Reshaping a minibinder against a HicB-like antitoxin

How can a small protein grip a surface where acidic side chains lie beside exposed hydrophobic ones? Covering the nonpolar groups is favorable, but taking water away from the neighboring carboxylates has a cost. That was the problem posed by this target, a HicB-like antitoxin domain-containing protein from the Terrabacteria group. All the structures and binding outcomes described here came from computation, and none from experiment.

The target sequence was: MMKWRVVLEADAETGDWSVWCPELPGCVSAGETEEEALENIREAIALYLEPDPIELKSGAILREVSVG

The 94-residue binder started as: GISREEFLEIAERRARRLVRAIEEKTDYKIDLEFVDDDEDSYLEFVIIDENGFEEESAINLDPFDDEDDFKVALQRFMTYFVRSFKKAEKRAAQ

Co-folded model of the target and the binder:
């Protein structure tokens, strides 16, 4: 559902590609081709967005909300 | 298949490519060492921020003999390592 903008850059010296998601700092991947780099960054974004475990103190309540 | 030696070379090359990309887009330095002793082959990574705060982690290469499986595992490993480092870096700065 949600789309993420990514930037691709080719390394002229190696021919490799770097790819990064500007809205997710530190979310970076690479590939031998543009297509591979895109495939890899999709997975990196999914992993980047995985929620951290939540430890609840006694009496705390966990709820979920949707935005948009 | 590919030979074990070919796989290890490919694995190290993929790791260095990813490290280079991360260093270009972050302020982190990542030292990568390939270790191949009599019993284990693994890649050791040290992430260092601009203040000298650092952490070390490693991925064992022994379980992998398929480039595609390793590619997925490497991406997962590095994503979690960088994410964990950022949290540790933030706590150290408080």
């Amino acid at each position: 559902m949600m789309k993420w903008r990514v930037v691709l850059e080719a390394d002229a010296e190696t021919g490799d590609w770097s790819v990064w998601c500007p809205e997710l700092p530190g979310c970076v991947s690479a590939g031998e081709t543009e297509e591979e780099a895109l495939e890899n960054i999709r997975e990196a974004i999914a992993l980047y967005l995985e929620p951290d475990p939540i430890e609840l103190k006694s009496g705390a309540i966990l709820r979920e909300v949707s935005v948009g | 298949g590919i030979s074990r030696e070919e796989f290890l070379e490919i694995a190290e090359r993929r790791a260095r490519r990813l490290v280079r990309a991360i260093e270009e887009k972050t302020d982190y330095k990542i030292d990568l060492e390939f270790v191949d002793d009599d019993e284990d082959s693994y890649l050791e990574f040290v992430i260092i921020d601009e203040n000298g705060f650092e952490e070390e982690s490693a991925i064992n290469l022994d379980p992998f003999d398929d480039e595609d499986d390793f590619k997925v595992a490497l991406q997962r490993f590095m994503t979690y390592f960088v994410r964990s480092f950022k949290k540790a870096e933030k706590r150290a700065a408080q």

The binder's first helix lay across the target's strands, around Ser18, Trp20, Val28 and Ser29. Its second helix met a target helix bearing Asn40, Ala44 and Leu47. Each variant was made from the best design so far, the parent sequence, and compared with it.

The first variant changed binder arginine 76 to tyrosine in the second helix, where the arginine rested against target Leu47. Predicted affinity fell, and the change was dropped. The tyrosine could not be placed reliably, so the structure offered no explanation.

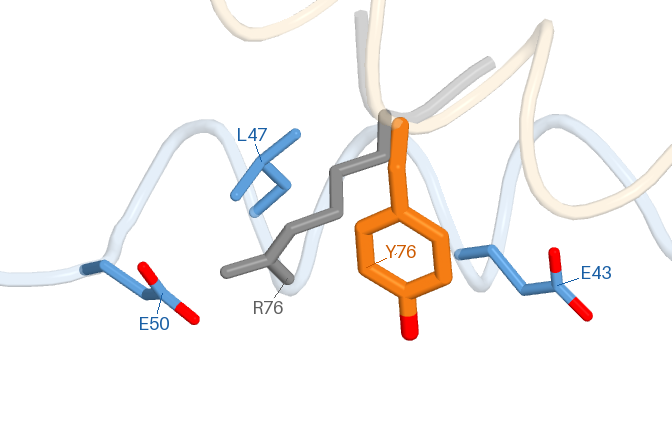
Arginine 76 (gray) to tyrosine (orange) is shown with target Glu43, Leu47 and Glu50 (blue). Here and below, any dashes link polar atoms that lie close in one sampled model; the text goes by what most predictions agree on, which may be fewer bonds.

Next came lysine 25 to alanine, in the binder's first helix. The lysine formed a salt bridge with target Glu9 and lay against Trp20 and Val28. Predicted binding was improved, and this variant became the parent sequence. Alanine kept the nonpolar contacts, while binder Glu24 gained a hydrogen bond to target Ser18, binder Gln75 gained one to the backbone of target Val28, and binder Val82 met target Gly26. The smaller side chain may have let the helices settle closer, outweighing the lost salt bridge.

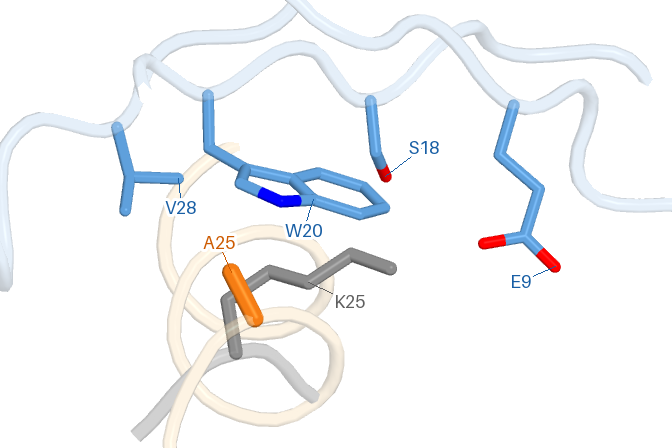
Lysine 25 to alanine is shown with target Glu9, Ser18, Trp20 and Val28.

Arginine 14 to tyrosine, in the same helix, replaced a residue that paired with target Glu36. This was predicted to diminish binding greatly, and arginine stayed. Losing the charge may have contributed, but the tyrosine's position was too uncertain to separate that from a poor fit of the ring.

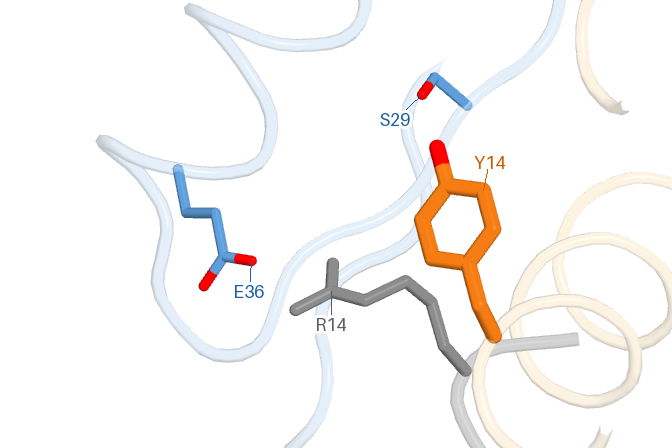
Arginine 14 to tyrosine is shown with target Ser29 and Glu36.

One turn along, leucine 18 to valine altered a side chain that leaned on target Ser29. Predicted affinity fell sharply, so leucine was retained. The model did not settle on a placement for valine. Being shorter and less suited to a helix, it plausibly supported this part of the interface less well.

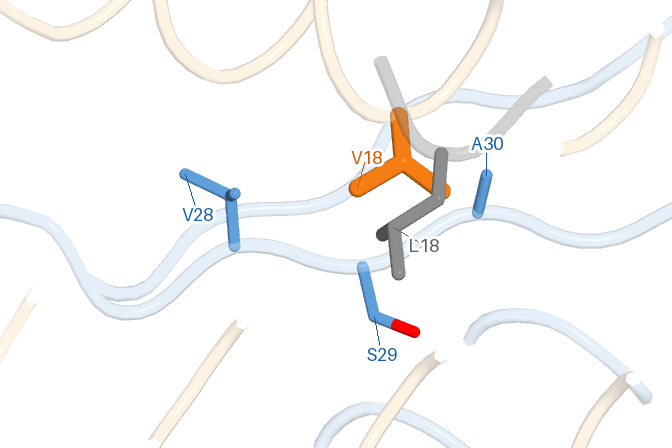
Leucine 18 to valine is shown with target Val28, Ser29 and Ala30.

Another first-helix variant changed arginine 17 to asparagine. The arginine stretched over target Ala30 and Gly31 and formed salt bridges with Asp16 and Glu32. Predicted binding was essentially unchanged, and the parent sequence stood. Asparagine hydrogen-bonded to target Asp16, which also acquired a salt bridge from binder Arg13. Along with other shifts down the helix, this may have compensated for the contacts given up.

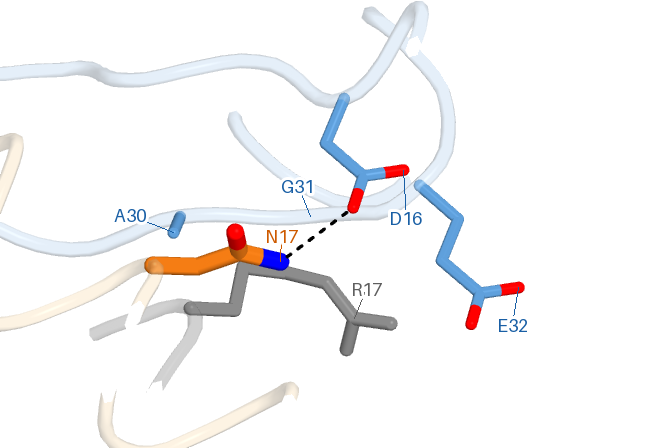
Arginine 17 to asparagine is shown with target Asp16, Ala30, Gly31 and Glu32.

Glutamate 24 to arginine reversed a charge on the first helix. The glutamate hydrogen-bonded to target Ser18 and sat near Glu9 and Asp11. The change was predicted to stabilize the complex and was carried forward. Arginine lay against both acidic residues and formed salt bridges with them, while binder Arg20 picked up a contact with target Thr14. Turning repulsion into attraction was the likely benefit.

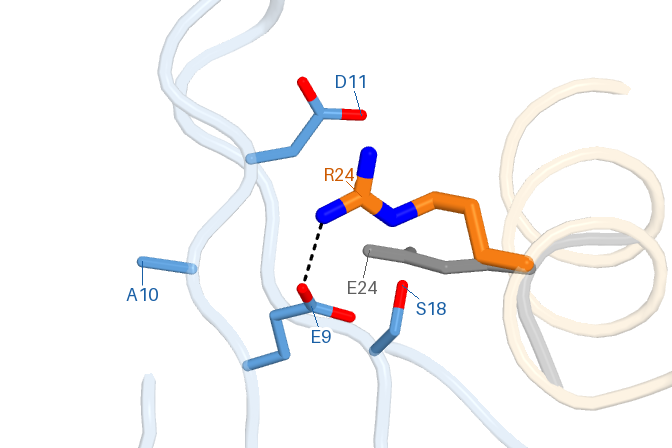
Glutamate 24 to arginine is shown with target Glu9, Asp11 and Ser18.

In the second helix, arginine 83 to methionine replaced a side chain that hydrogen-bonded to the backbone of target Tyr48 and Glu50 and paired with Asp52. Predicted binding was reduced, and the variant was set aside. Methionine touched only target Tyr48, and binder Thr79, Tyr80 and Lys87 lost their respective contacts with target Leu47, Glu50 and Asp52. A nonpolar contact apparently could not stand in for the arginine's polar ones.

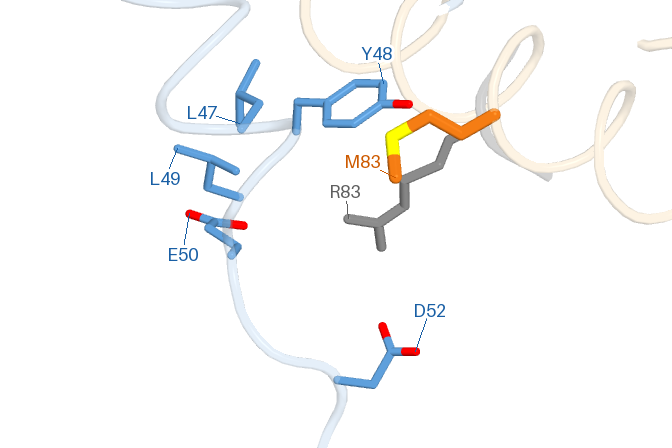
Arginine 83 to methionine is shown with target Tyr48, Glu50 and Asp52.

Arginine 24 to phenylalanine revisited the first-helix position that now bridged target Glu9 and Asp11. The change was expected to hurt binding, so arginine remained. The ring rested on Asp11, the salt bridges were gone, and binder Arg20 no longer met target Thr14. This suggested that the acidic patch favored positive charge over bulk alone.

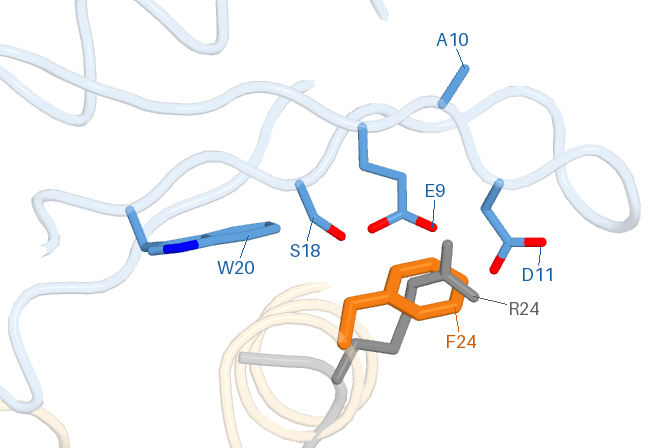
Arginine 24 to phenylalanine is shown with target Glu9, Asp11, Ser18 and Trp20.

Arginine 83 to leucine put a branched side chain where the arginine reached target Asp52 and the backbone of Tyr48 and Glu50. Predicted affinity fell, and the parent sequence was kept. Like methionine, leucine made only a packing contact with target Tyr48. Neither side chain carries a charge or donates hydrogen bonds, which probably explained their shared outcome.

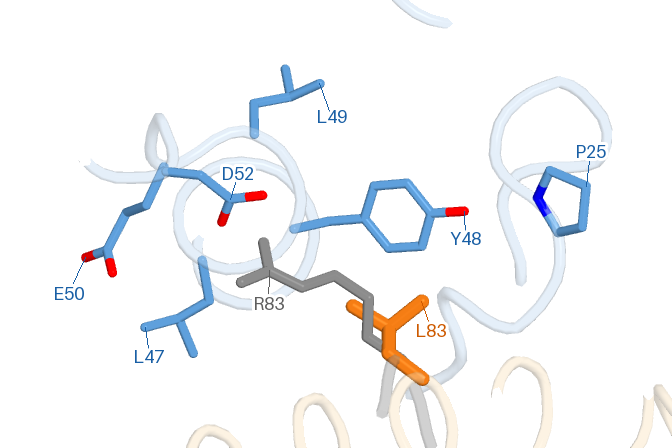
Arginine 83 to leucine is shown with target Pro25, Tyr48, Glu50 and Asp52.

Earlier in the second helix, lysine 71 to phenylalanine replaced a residue that only grazed target Glu36 and Asn40. This was predicted to destabilize the complex and was not adopted. The ring lay against Asn40. Some contacts formed elsewhere, but binder Arg14, Thr79 and Arg83 lost their respective links to target Glu36, Leu47 and Glu50. A bulky hydrophobic group may have been ill suited to these polar surroundings.

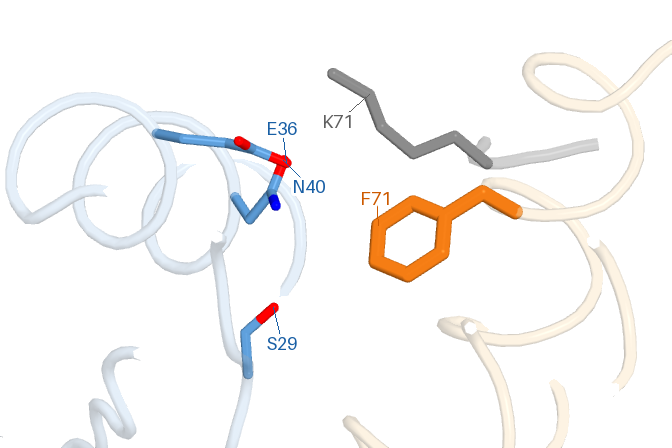
Lysine 71 to phenylalanine is shown with target Ser29, Glu36 and Asn40.

Toward the other end of that helix came lysine 86 to arginine, where the lysine touched Pro25 in a target loop. Predicted affinity rose, and the change joined the parent sequence. Arginine kept that contact and hydrogen-bonded to the Pro25 backbone. Lysine had made such a bond in the starting design, so the longer arginine may simply have reached the carbonyl more readily.

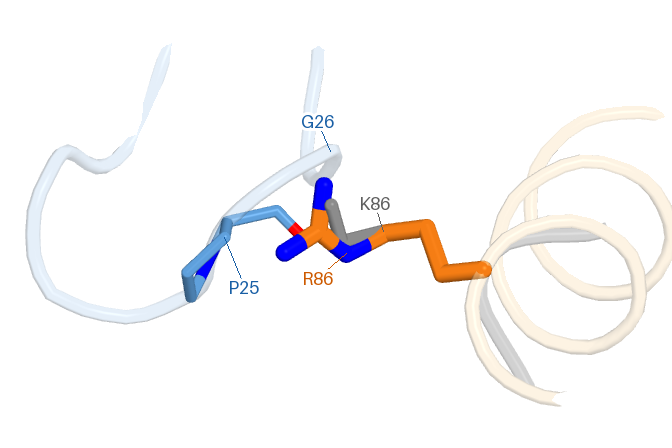
Lysine 86 to arginine is shown with target Pro25 and Gly26.

Threonine 79 to isoleucine altered the middle of the second helix, where threonine sat against target Leu47 and Tyr48. The change was predicted to boost binding and was kept. Isoleucine nestled against target Ala44 and Tyr48, and binder Lys71 gained a hydrogen bond to target Asn40. A better hydrophobic fit seemed to outweigh the loss of hydrogen bonds from binder Tyr80 and Arg83 to target Glu50. The salt bridge from binder Arg14 to target Glu36 also disappeared, suggesting that it was not essential in itself.

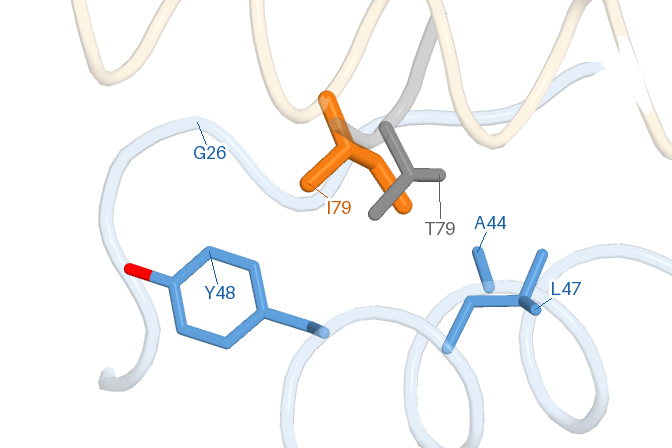
Threonine 79 to isoleucine is shown with target Gly26, Ala44, Leu47 and Tyr48.

Aspartate 49 to asparagine neutralized a residue in the binder's second strand that had no consistent contact with the target. Predicted affinity stayed about level, and the change was not taken up. Asparagine found no lasting partner on the target either.

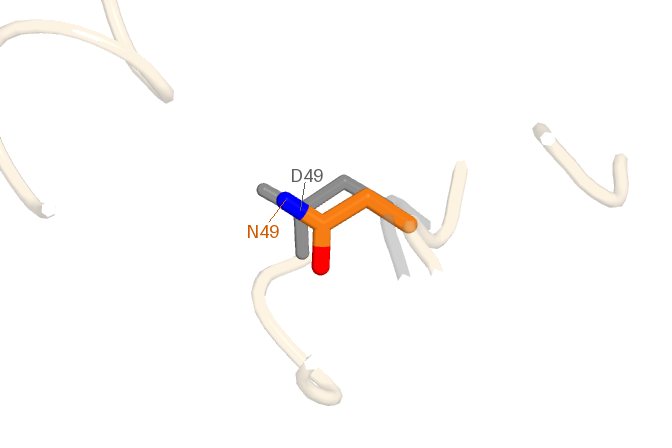
Aspartate 49 to asparagine is shown, with no target residue near enough to draw.

Valine 72 to isoleucine enlarged a second-helix side chain that touched target Leu47. The change was expected neither to help nor to hurt appreciably, so valine stayed. Isoleucine merely brushed target Glu43 and Leu47, and its extra carbon apparently added no useful packing.

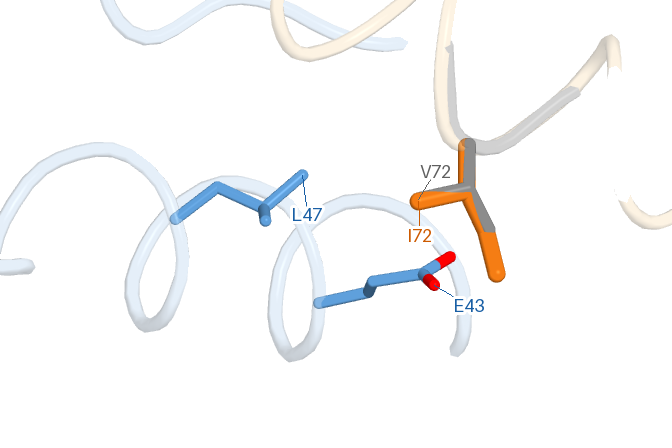
Valine 72 to isoleucine is shown with target Glu43 and Leu47.

Back in the first helix, leucine 18 to serine placed a small polar group where leucine met target Ser29. Predicted binding was greatly reduced, and the variant was discarded. The new serine made no persistent target contact. Contacts along the second helix also rearranged, with binder Gln75 losing its hydrogen bond to the backbone of target Val28 and gaining one to that of Asn40. Together with the valine result, this suggested that the position needed leucine's reach and nonpolar bulk.

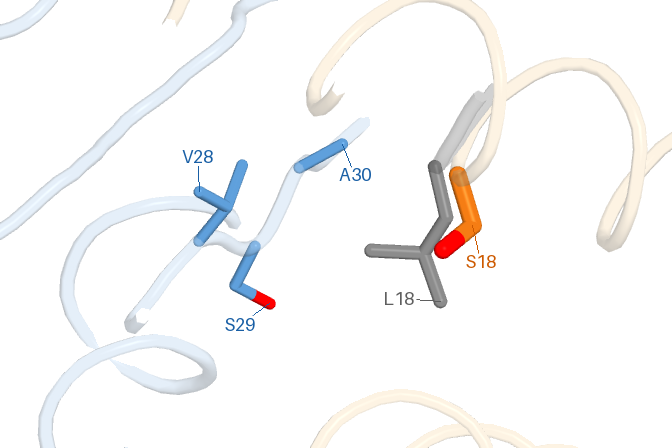
Leucine 18 to serine is shown with target Val28, Ser29 and Ala30.

Tyrosine 42 to glutamate introduced a charge in the binder's second strand, at a residue that did not regularly engage the target. Predicted binding was much the same, and tyrosine was retained. The glutamate likewise stayed out of the interface.

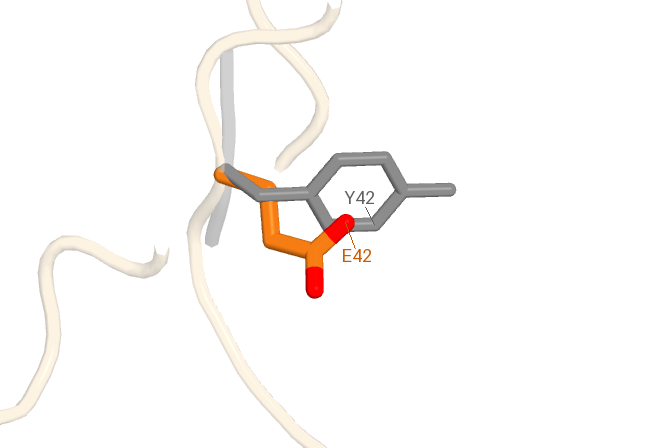
Tyrosine 42 to glutamate is shown, with the target too distant to appear.

Phenylalanine 53 to leucine, in the binder's third strand, replaced a ring with no stable target partner. Predicted affinity hardly moved, leaving the parent sequence in place. Leucine gained no partner, which probably explained the indifference.

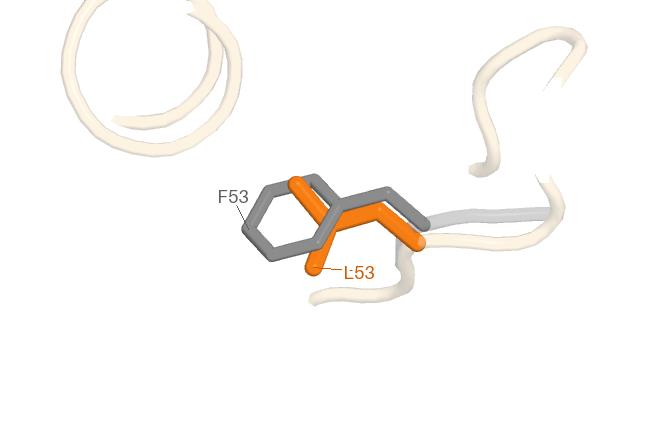
Phenylalanine 53 to leucine is shown, with no target residue in range.

Isoleucine 22 to valine trimmed a first-helix side chain lying against target Val28. Predicted binding was effectively unchanged, and isoleucine stayed. Valine preserved the contact, so either residue seemed large enough here.

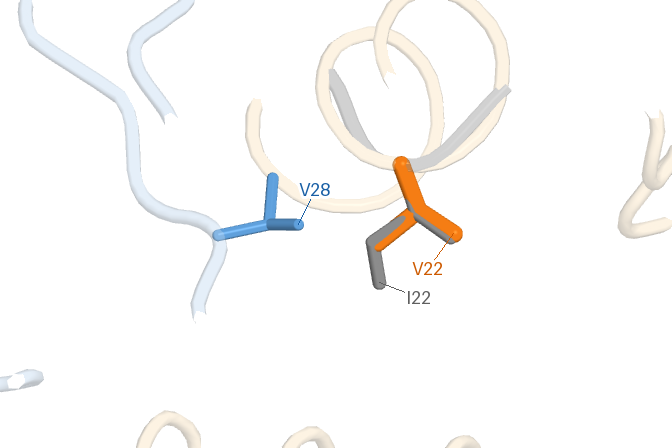
Isoleucine 22 to valine is shown with target Val28.

The best design overall combined lysine 25 to alanine, glutamate 24 to arginine, lysine 86 to arginine and threonine 79 to isoleucine. Its predicted binding was greatly improved over the start, and its interface was modelled with confidence.

Its sequence was: GISREEFLEIAERRARRLVRAIERATDYKIDLEFVDDDEDSYLEFVIIDENGFEEESAINLDPFDDEDDFKVALQRFMIYFVRSFRKAEKRAAQ

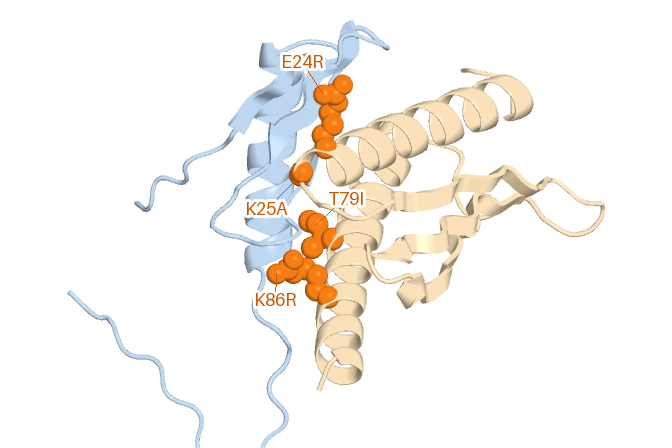
The final complex is shown with the target in pale blue, the binder in pale orange and the changed side chains as orange spheres.

On the binder's first helix, the predictions favored a positive side chain at position 24, facing target Glu9 and Asp11, beside a small nonpolar one at 25, against Trp20 and Val28. They strongly preferred leucine at 18, over target Ser29, to either shorter replacement. There was more freedom at binder position 17, which accepted arginine or asparagine, and at 22, which accepted isoleucine or valine.

On the second helix, they favored hydrophobic isoleucine at 79, against target Ala44 and Tyr48, and arginine at 86, beside target Pro25. Binder Gln75 hydrogen-bonded to target Val28 and Ser29 but was never varied. Arginine was also preferred at binder positions 14, 76 and 83. The polar contacts seen earlier for binder Arg14, Arg83 and Arg86 were absent from the final model, so those preferences were firmer than their explanations.

The changes to avoid, according to the predictions, were shortening binder Leu18, placing an acid at 24, putting the tested aromatic rings at 14, 24, 71 or 76, and making 83 nonpolar. Overall, they favored well-sized nonpolar side chains over the target's hydrophobic patches, with long, positively charged ones around the edges.